# Shaping a nanobody against an Enterococcus LytTR protein

The target was an HTH LytTR-type domain-containing protein from Enterococcus.

Target sequence, possibly a single domain of the protein: MRIKLFQEDALEEDRTEIYYREMTEQIEKVRQLLEDSVPQLFGLEDGEQVLLSLEEIFYIDTVDKKTFAYLRKQVYQIQGSLTFLESALSKHGFCRISKANIVNIQQIERVKSEANMRLKVVLNNQEELVISRYYRKIFQNYLKKVRGILHD

Starting nanobody, numbered sequentially rather than by an antibody scheme: QVQLQESGGGLVQAGGSLRLSCTTSGFTSSISLMSWFRQAPGEEREFVGRIAVRYGVTRYADSVKGRFTISRDNAKNTFYLQMNSLKTEDTAVYYCAAIDRRTDEAYWGQGTQVTVSS

Every structure and every verdict on binding here came from computation, not from experiment.

## CDR1 and CDR2 along target K73 to Q77

The first mutant carried S32N, and the modelled interface was essentially unchanged. Binder S32, in CDR1, only grazed target K73 and Q74, and the longer asparagine did the same. Elsewhere, binder R54 gained packing and a salt bridge with target E45, to no net benefit. The starting sequence remained the working design.

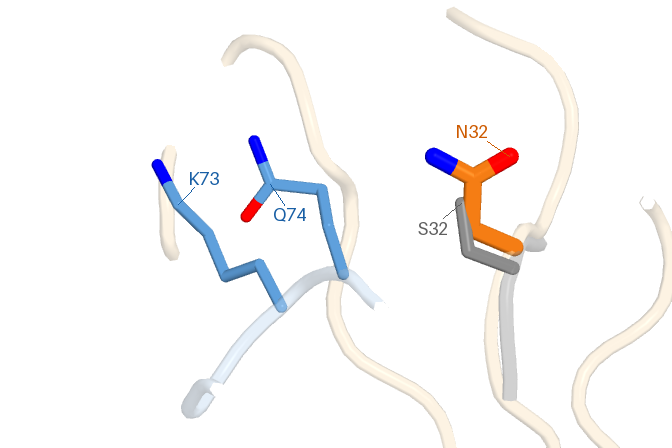
S32N beside target K73 and Q74, with the old side chain in gray, the new one in orange and target residues in blue. Throughout, dashed lines are the polar contacts of just the one model drawn; some don't hold up in repeat predictions, and the text doesn't count them.

Y55R, in CDR2, was predicted to be severely damaging. The tyrosine had rested against target F68, V75 and Q77 and hydrogen-bonded to the backbone of target L44 and Q77. With arginine, the nanobody could not be placed reliably. A flexible, charged side chain was probably a poor substitute for an aromatic ring on this largely nonpolar patch.

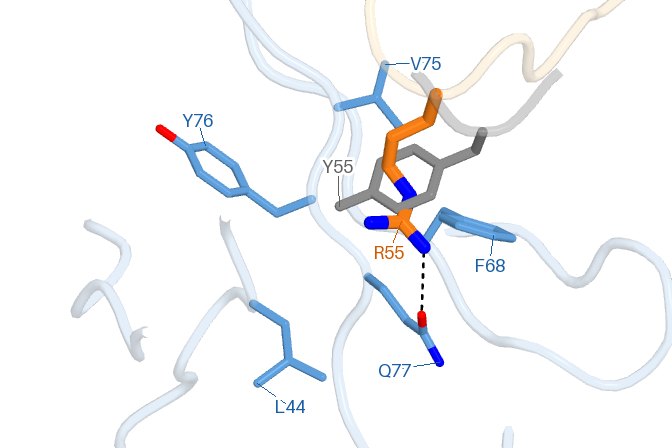
Y55R among target L44, F68, V75, Y76 and Q77.

A mutant combining L33I, Y55N, D100G and D104F was predicted to bind far worse. Besides losing the Y55 ring, it altered binder L33, which had lain along target K73 to V75, and removed the charge that paired binder D104 with target R72 and K73. Binder D100 had made no lasting contact. No dependable complex emerged, and the damage could not be assigned to any one edit.

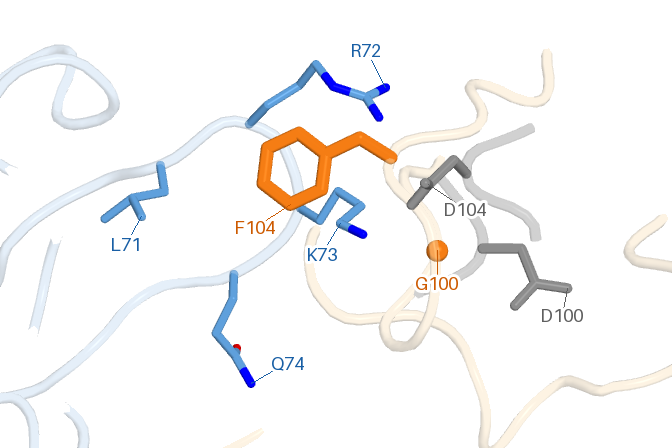
D104F and D100G, overlaid on the working design's pose, near target L71 to Q74.

S32G was predicted to be tolerated, without an advantage, and was not kept. Glycine skimmed target K73 and Q74 as serine had, while binder R54 picked up packing against target E45. The serine side chain therefore seemed to contribute little.

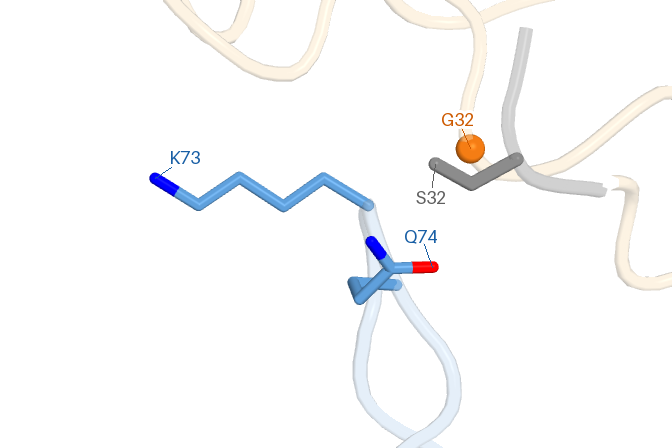
S32G next to target K73 and Q74.

## The CDR loops around target K73 and E45

With T103D, in CDR3, the modelled interface improved, and this mutant became the working design. The threonine had no stable partner, whereas the aspartate hydrogen-bonded through its backbone to target K73. Binder R54 switched its salt bridge from target D46 to E45, while binder L33 and I99 lost packing on target V75 and R72, respectively. Extra negative charge may have suited the basic R72–K73 loop of the target, although the new side chain formed no salt bridge itself.

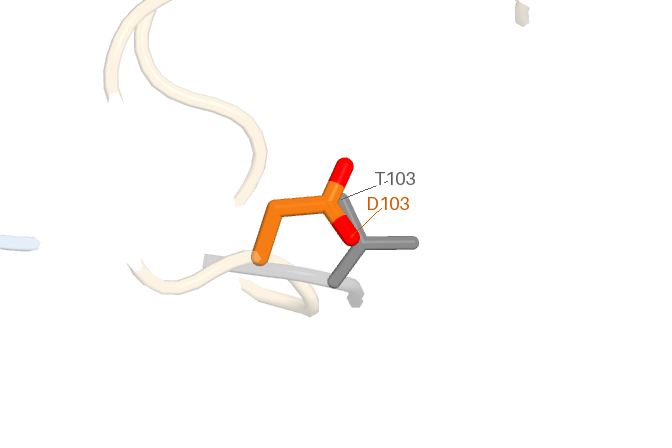
T103D, with no target residue close enough to be drawn.

R54H, Y55I, R59V and D103Y together made the modelled interface deteriorate sharply. In the working design, binder R54 had paired with target E45, Y55 had covered the patch around target F68, R59 had reached target Y59, E128 and L129, and D103 had bonded to target K73. The mutant had no trustworthy binding orientation. Losing the charges, the ring at position 55 or both could have been responsible.

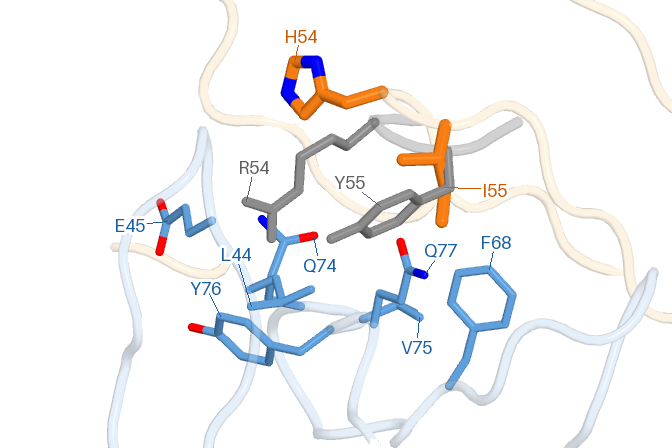
Y55I and R54H, overlaid on the working design's pose, near target L44, E45, F68 and Q74 to Q77.

S32T left predicted binding about where it was. Binder S32 by now hydrogen-bonded to the backbone of target K73. Threonine, which also has a hydroxyl, preserved that bond and added packing on target Q74, but the working design kept its serine.

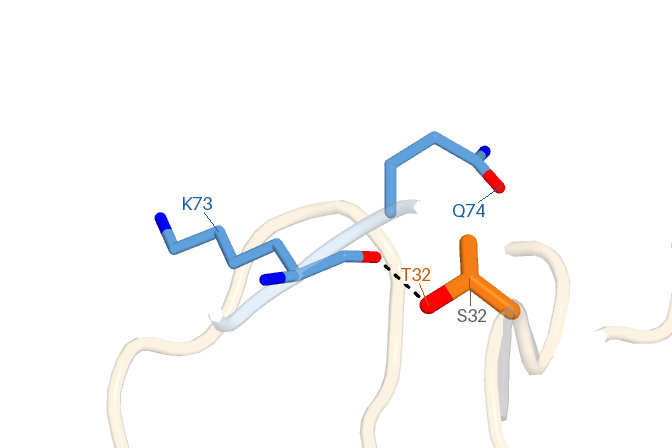
S32T alongside target K73 and Q74.

## CDR2 across the target's strands

The CDR2 mutant R59Y was predicted to bind much worse. Arginine had lain against target Y59 and L129 and hydrogen-bonded to the backbone of target E128. The new tyrosine kept that bond and packed against E128 and L129, but lost touch with target Y59. So modest a change in contacts hardly explained the size of the drop; removing a positive charge near acidic target E127 and E128 may have mattered.

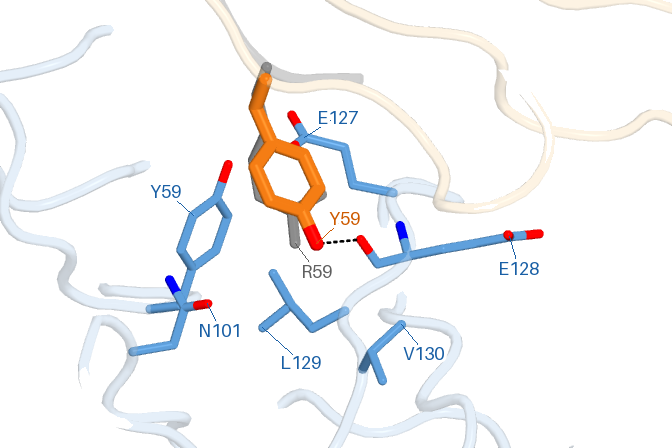
Binder R59Y with target Y59, N101 and E127 to V130.

Combining R54W, R59K, I99N and D104S was predicted to be highly damaging. The salt bridges from binder R54 to target E45 and from binder D104 to target K73 disappeared, as did the packing of binder I99 on K73. Their replacements made only glancing contact. Binder K59 kept its charge and still met target Y59, but no longer E128 or L129. With contacts thinning at every edited site, no single culprit stood out.

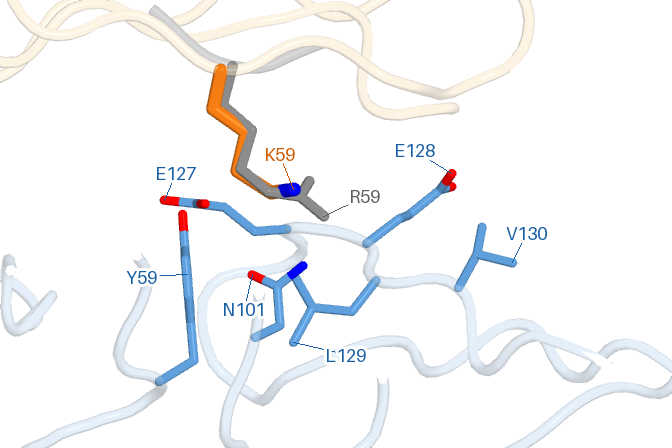
Binder R59K facing target Y59, N101 and E127 to V130.

After A52I, in CDR2, the modelled interface deteriorated badly. The alanine's methyl group had sat against target V75, while the isoleucine mutant yielded no credible complex. The space there was probably too tight for so large a side chain.

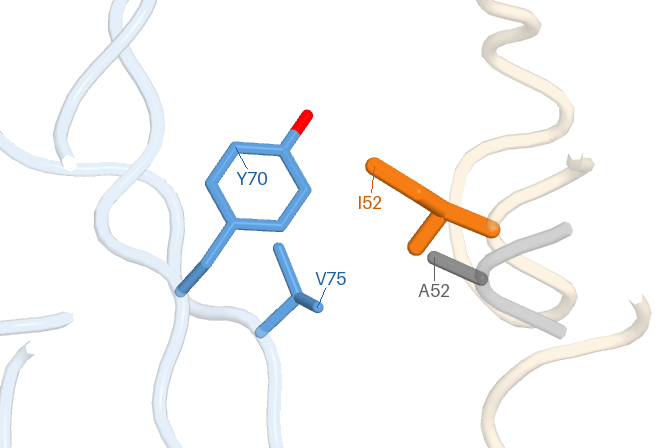
A52I near target Y70 and V75.

R59D was predicted to weaken binding greatly. The nanobody no longer settled into a reliable position, leaving nothing to compare with the arginine's contacts to target Y59, E128 and L129. Aspartate was plausibly both too short and repelled by the nearby target glutamates.

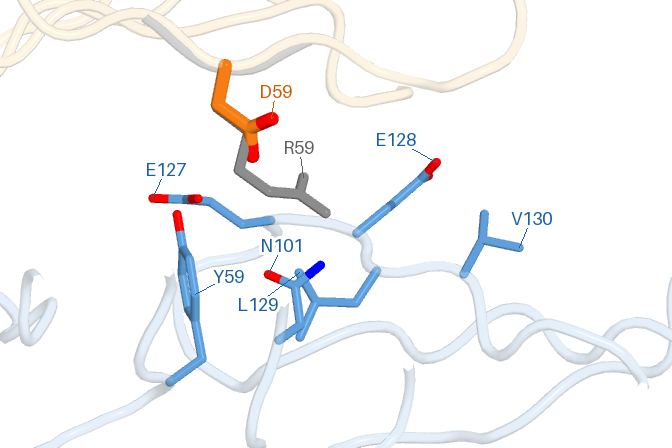
Binder R59D, overlaid on the working design's pose, with target Y59, N101 and E127 to V130.

The mutant carrying A52L, Y55A, R101L and D104T was predicted to bind far worse. It enlarged the residue facing target V75, stripped the ring from the target's F68 patch, and removed the charges that had paired binder R101 with target E45 and binder D104 with target K73. Its placement was uncertain, and any of these edits could have contributed.

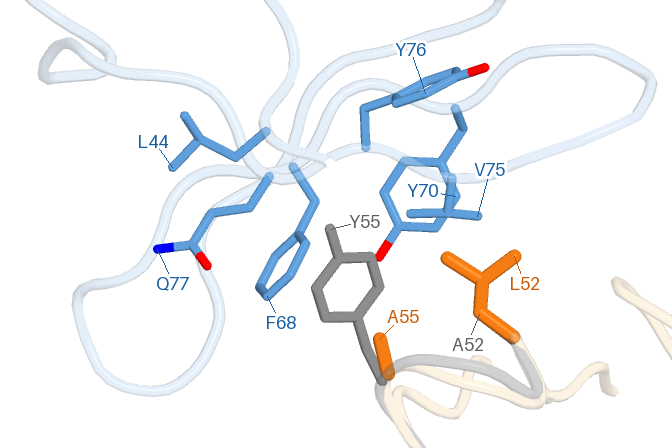
Y55A and A52L, overlaid on the working design's pose, near target L44, F68, Y70 and V75 to Q77.

A52F caused a steep deterioration of the modelled interface. Where alanine had fitted against target V75, phenylalanine gave no convincing arrangement. Together with A52I, this suggested a size limit that nonpolar character could not make up for.

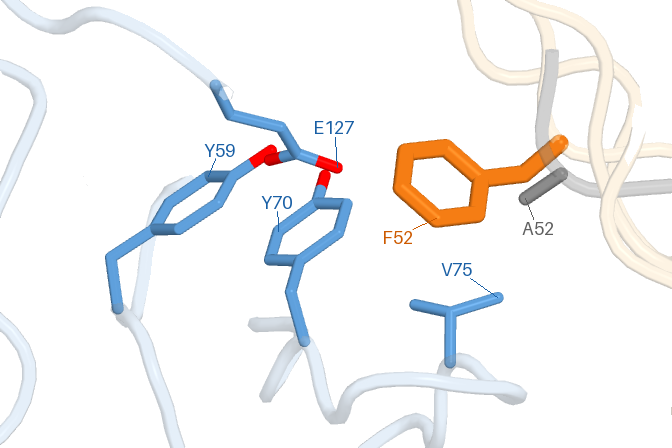
A52F among target Y59, Y70, V75 and E127.

V57I, in CDR2, was predicted to be advantageous and joined T103D in the working design. Both valine and isoleucine leaned on target V63 and F68. With the partners unchanged, the likely gain was a snugger fit from the extra carbon on a hydrophobic surface.

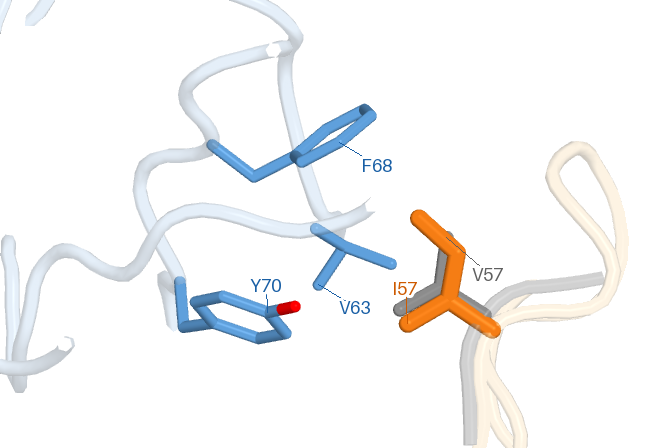
V57I with target V63, F68 and Y70.

The combination of S32T, A52V, T58I and D104E improved the modelled interface, and all four edits were carried forward. Locally, little changed: binder T32 still met target K73 and Q74, V52 rested on target V75, E104 paired with target K73, and position 58 still had no steady contact. The unedited binder R59, however, traded its bond to the target E128 backbone for a salt bridge with target D61 and a hydrogen bond to target N101, while binder Y55 lost its packing on target Q77. The arginine's new partners may explain the gain, but no single edit could be credited. Position 52 evidently had room for valine, at least in this company.

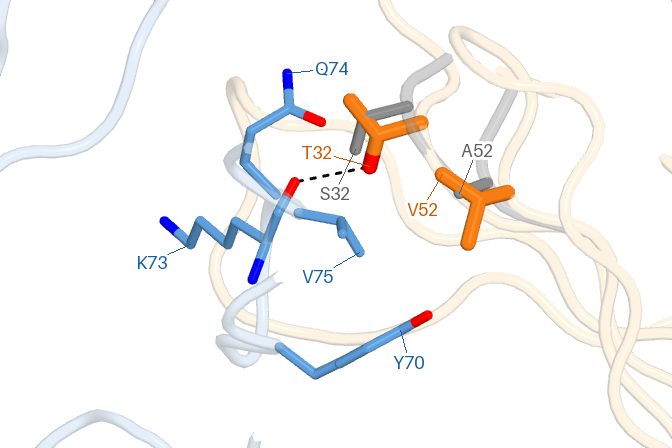
S32T and A52V near target Y70, K73, Q74 and V75.

## Charge pairs at target E127 and K73

R50Y, in CDR2, was predicted to be strongly damaging. The arginine had formed a salt bridge with target E127, hydrogen-bonded to target Y59 and lain against target Y70. Tyrosine hydrogen-bonded to both Y59 and E127 but could not supply the charge. In the framework, binder F37 lost target Q126 and binder E44 lost its salt bridge with target R110. New contacts from binder F47, Y55 and R59 did not compensate, suggesting that the charge pair at E127 helped to seat the nanobody.

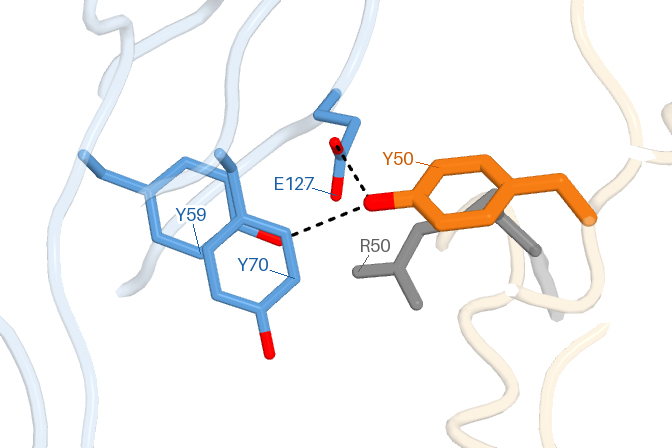
R50Y with target Y59, Y70 and E127.

Reverting the CDR3 glutamate with E104D made no appreciable difference to predicted binding, so E104 stayed. Either acid formed the salt bridge with target K73, while binder R101 gained a hydrogen bond to target Y76 and binder Y55 lost its packing on target V75. Side-chain length seemed unimportant here, making D104E an unlikely source of the earlier gain.

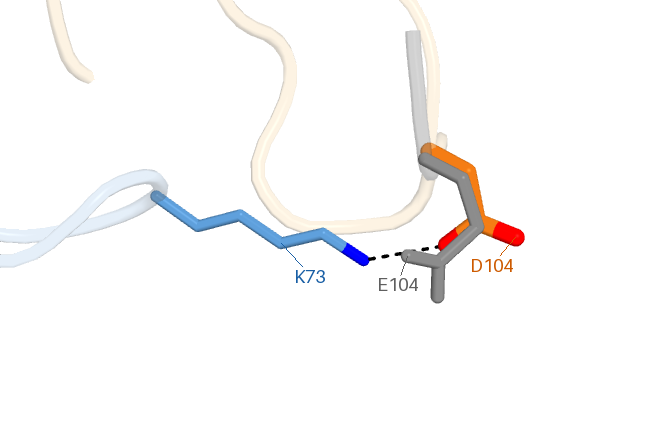
E104D beside target K73.

A mutant with V52A, I99T, D103V and E105D was predicted to bind worse and was not adopted. The edited positions kept their roles: binder A52 touched target V75, T99 and the backbone of V103 engaged target K73, and position 105 remained without a stable partner. Binder R50 and Y55 gained some packing, but binder R59 lost its salt bridge with target D61. That bridge had appeared alongside V52 and now left with it, hinting at a link, although neither mutant isolated the edit. Losing the charge at position 103 was another possible cause.

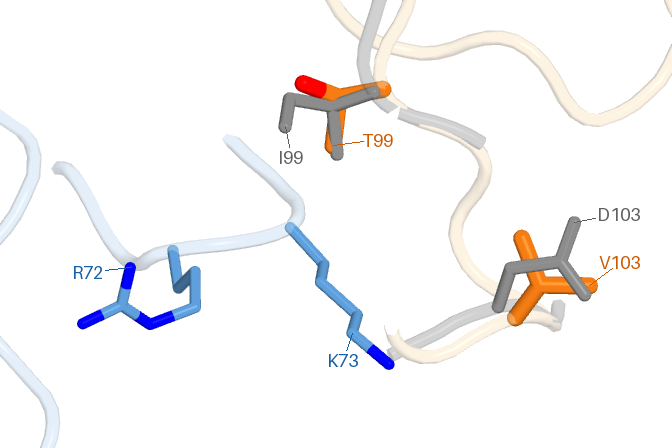
I99T and D103V near target R72 and K73.

## The interface as a whole

The best design carried S32T, A52V, V57I, T58I, T103D and D104E. It was predicted to bind far better than the starting nanobody, and its interface was modelled with confidence.

Final sequence: QVQLQESGGGLVQAGGSLRLSCTTSGFTSSITLMSWFRQAPGEEREFVGRIVVRYGIIRYADSVKGRFTISRDNAKNTFYLQMNSLKTEDTAVYYCAAIDRRDEEAYWGQGTQVTVSS

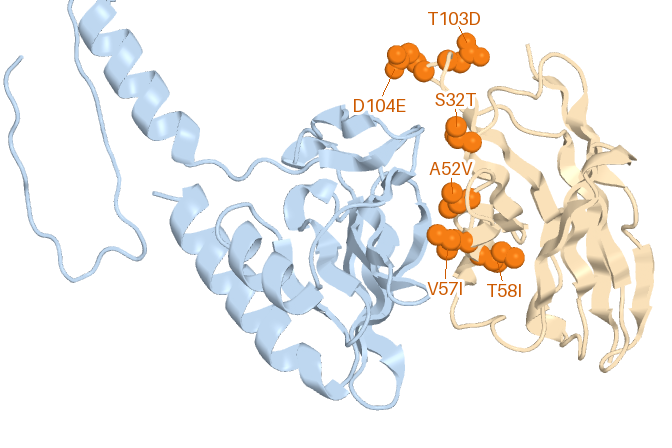
The whole final complex, with the target in pale blue, the binder in pale orange and the side chains that differ from the start as orange spheres.

The predictions favored a closely fitted nonpolar CDR2 surface over target V63, F68 and V75: tyrosine at binder position 55, isoleucine rather than valine at 57, and a small residue, alanine or valine, at 52. Beside that patch they favored arginines at binder positions 50 and 59, which paired with target E127 and D61 and both hydrogen-bonded to target Y59.

Around target K73, the preferred binder had aspartate at 103 and either acid at 104, while position 32 accepted every small or polar residue tried. Binder I99 on target K73, and binder R54 and R101 at target D46 and E45, completed the loop contacts but were never edited alone. The framework contacts from binder F37, E44, F47 and D62 went untested.

The predictions argued against isoleucine or phenylalanine at binder position 52, giving up the ring at 55, and replacing either arginine at 50 or 59 with tyrosine, even where hydrogen bonds survived. They equally disfavored an acid at 59, facing an already acidic part of the target.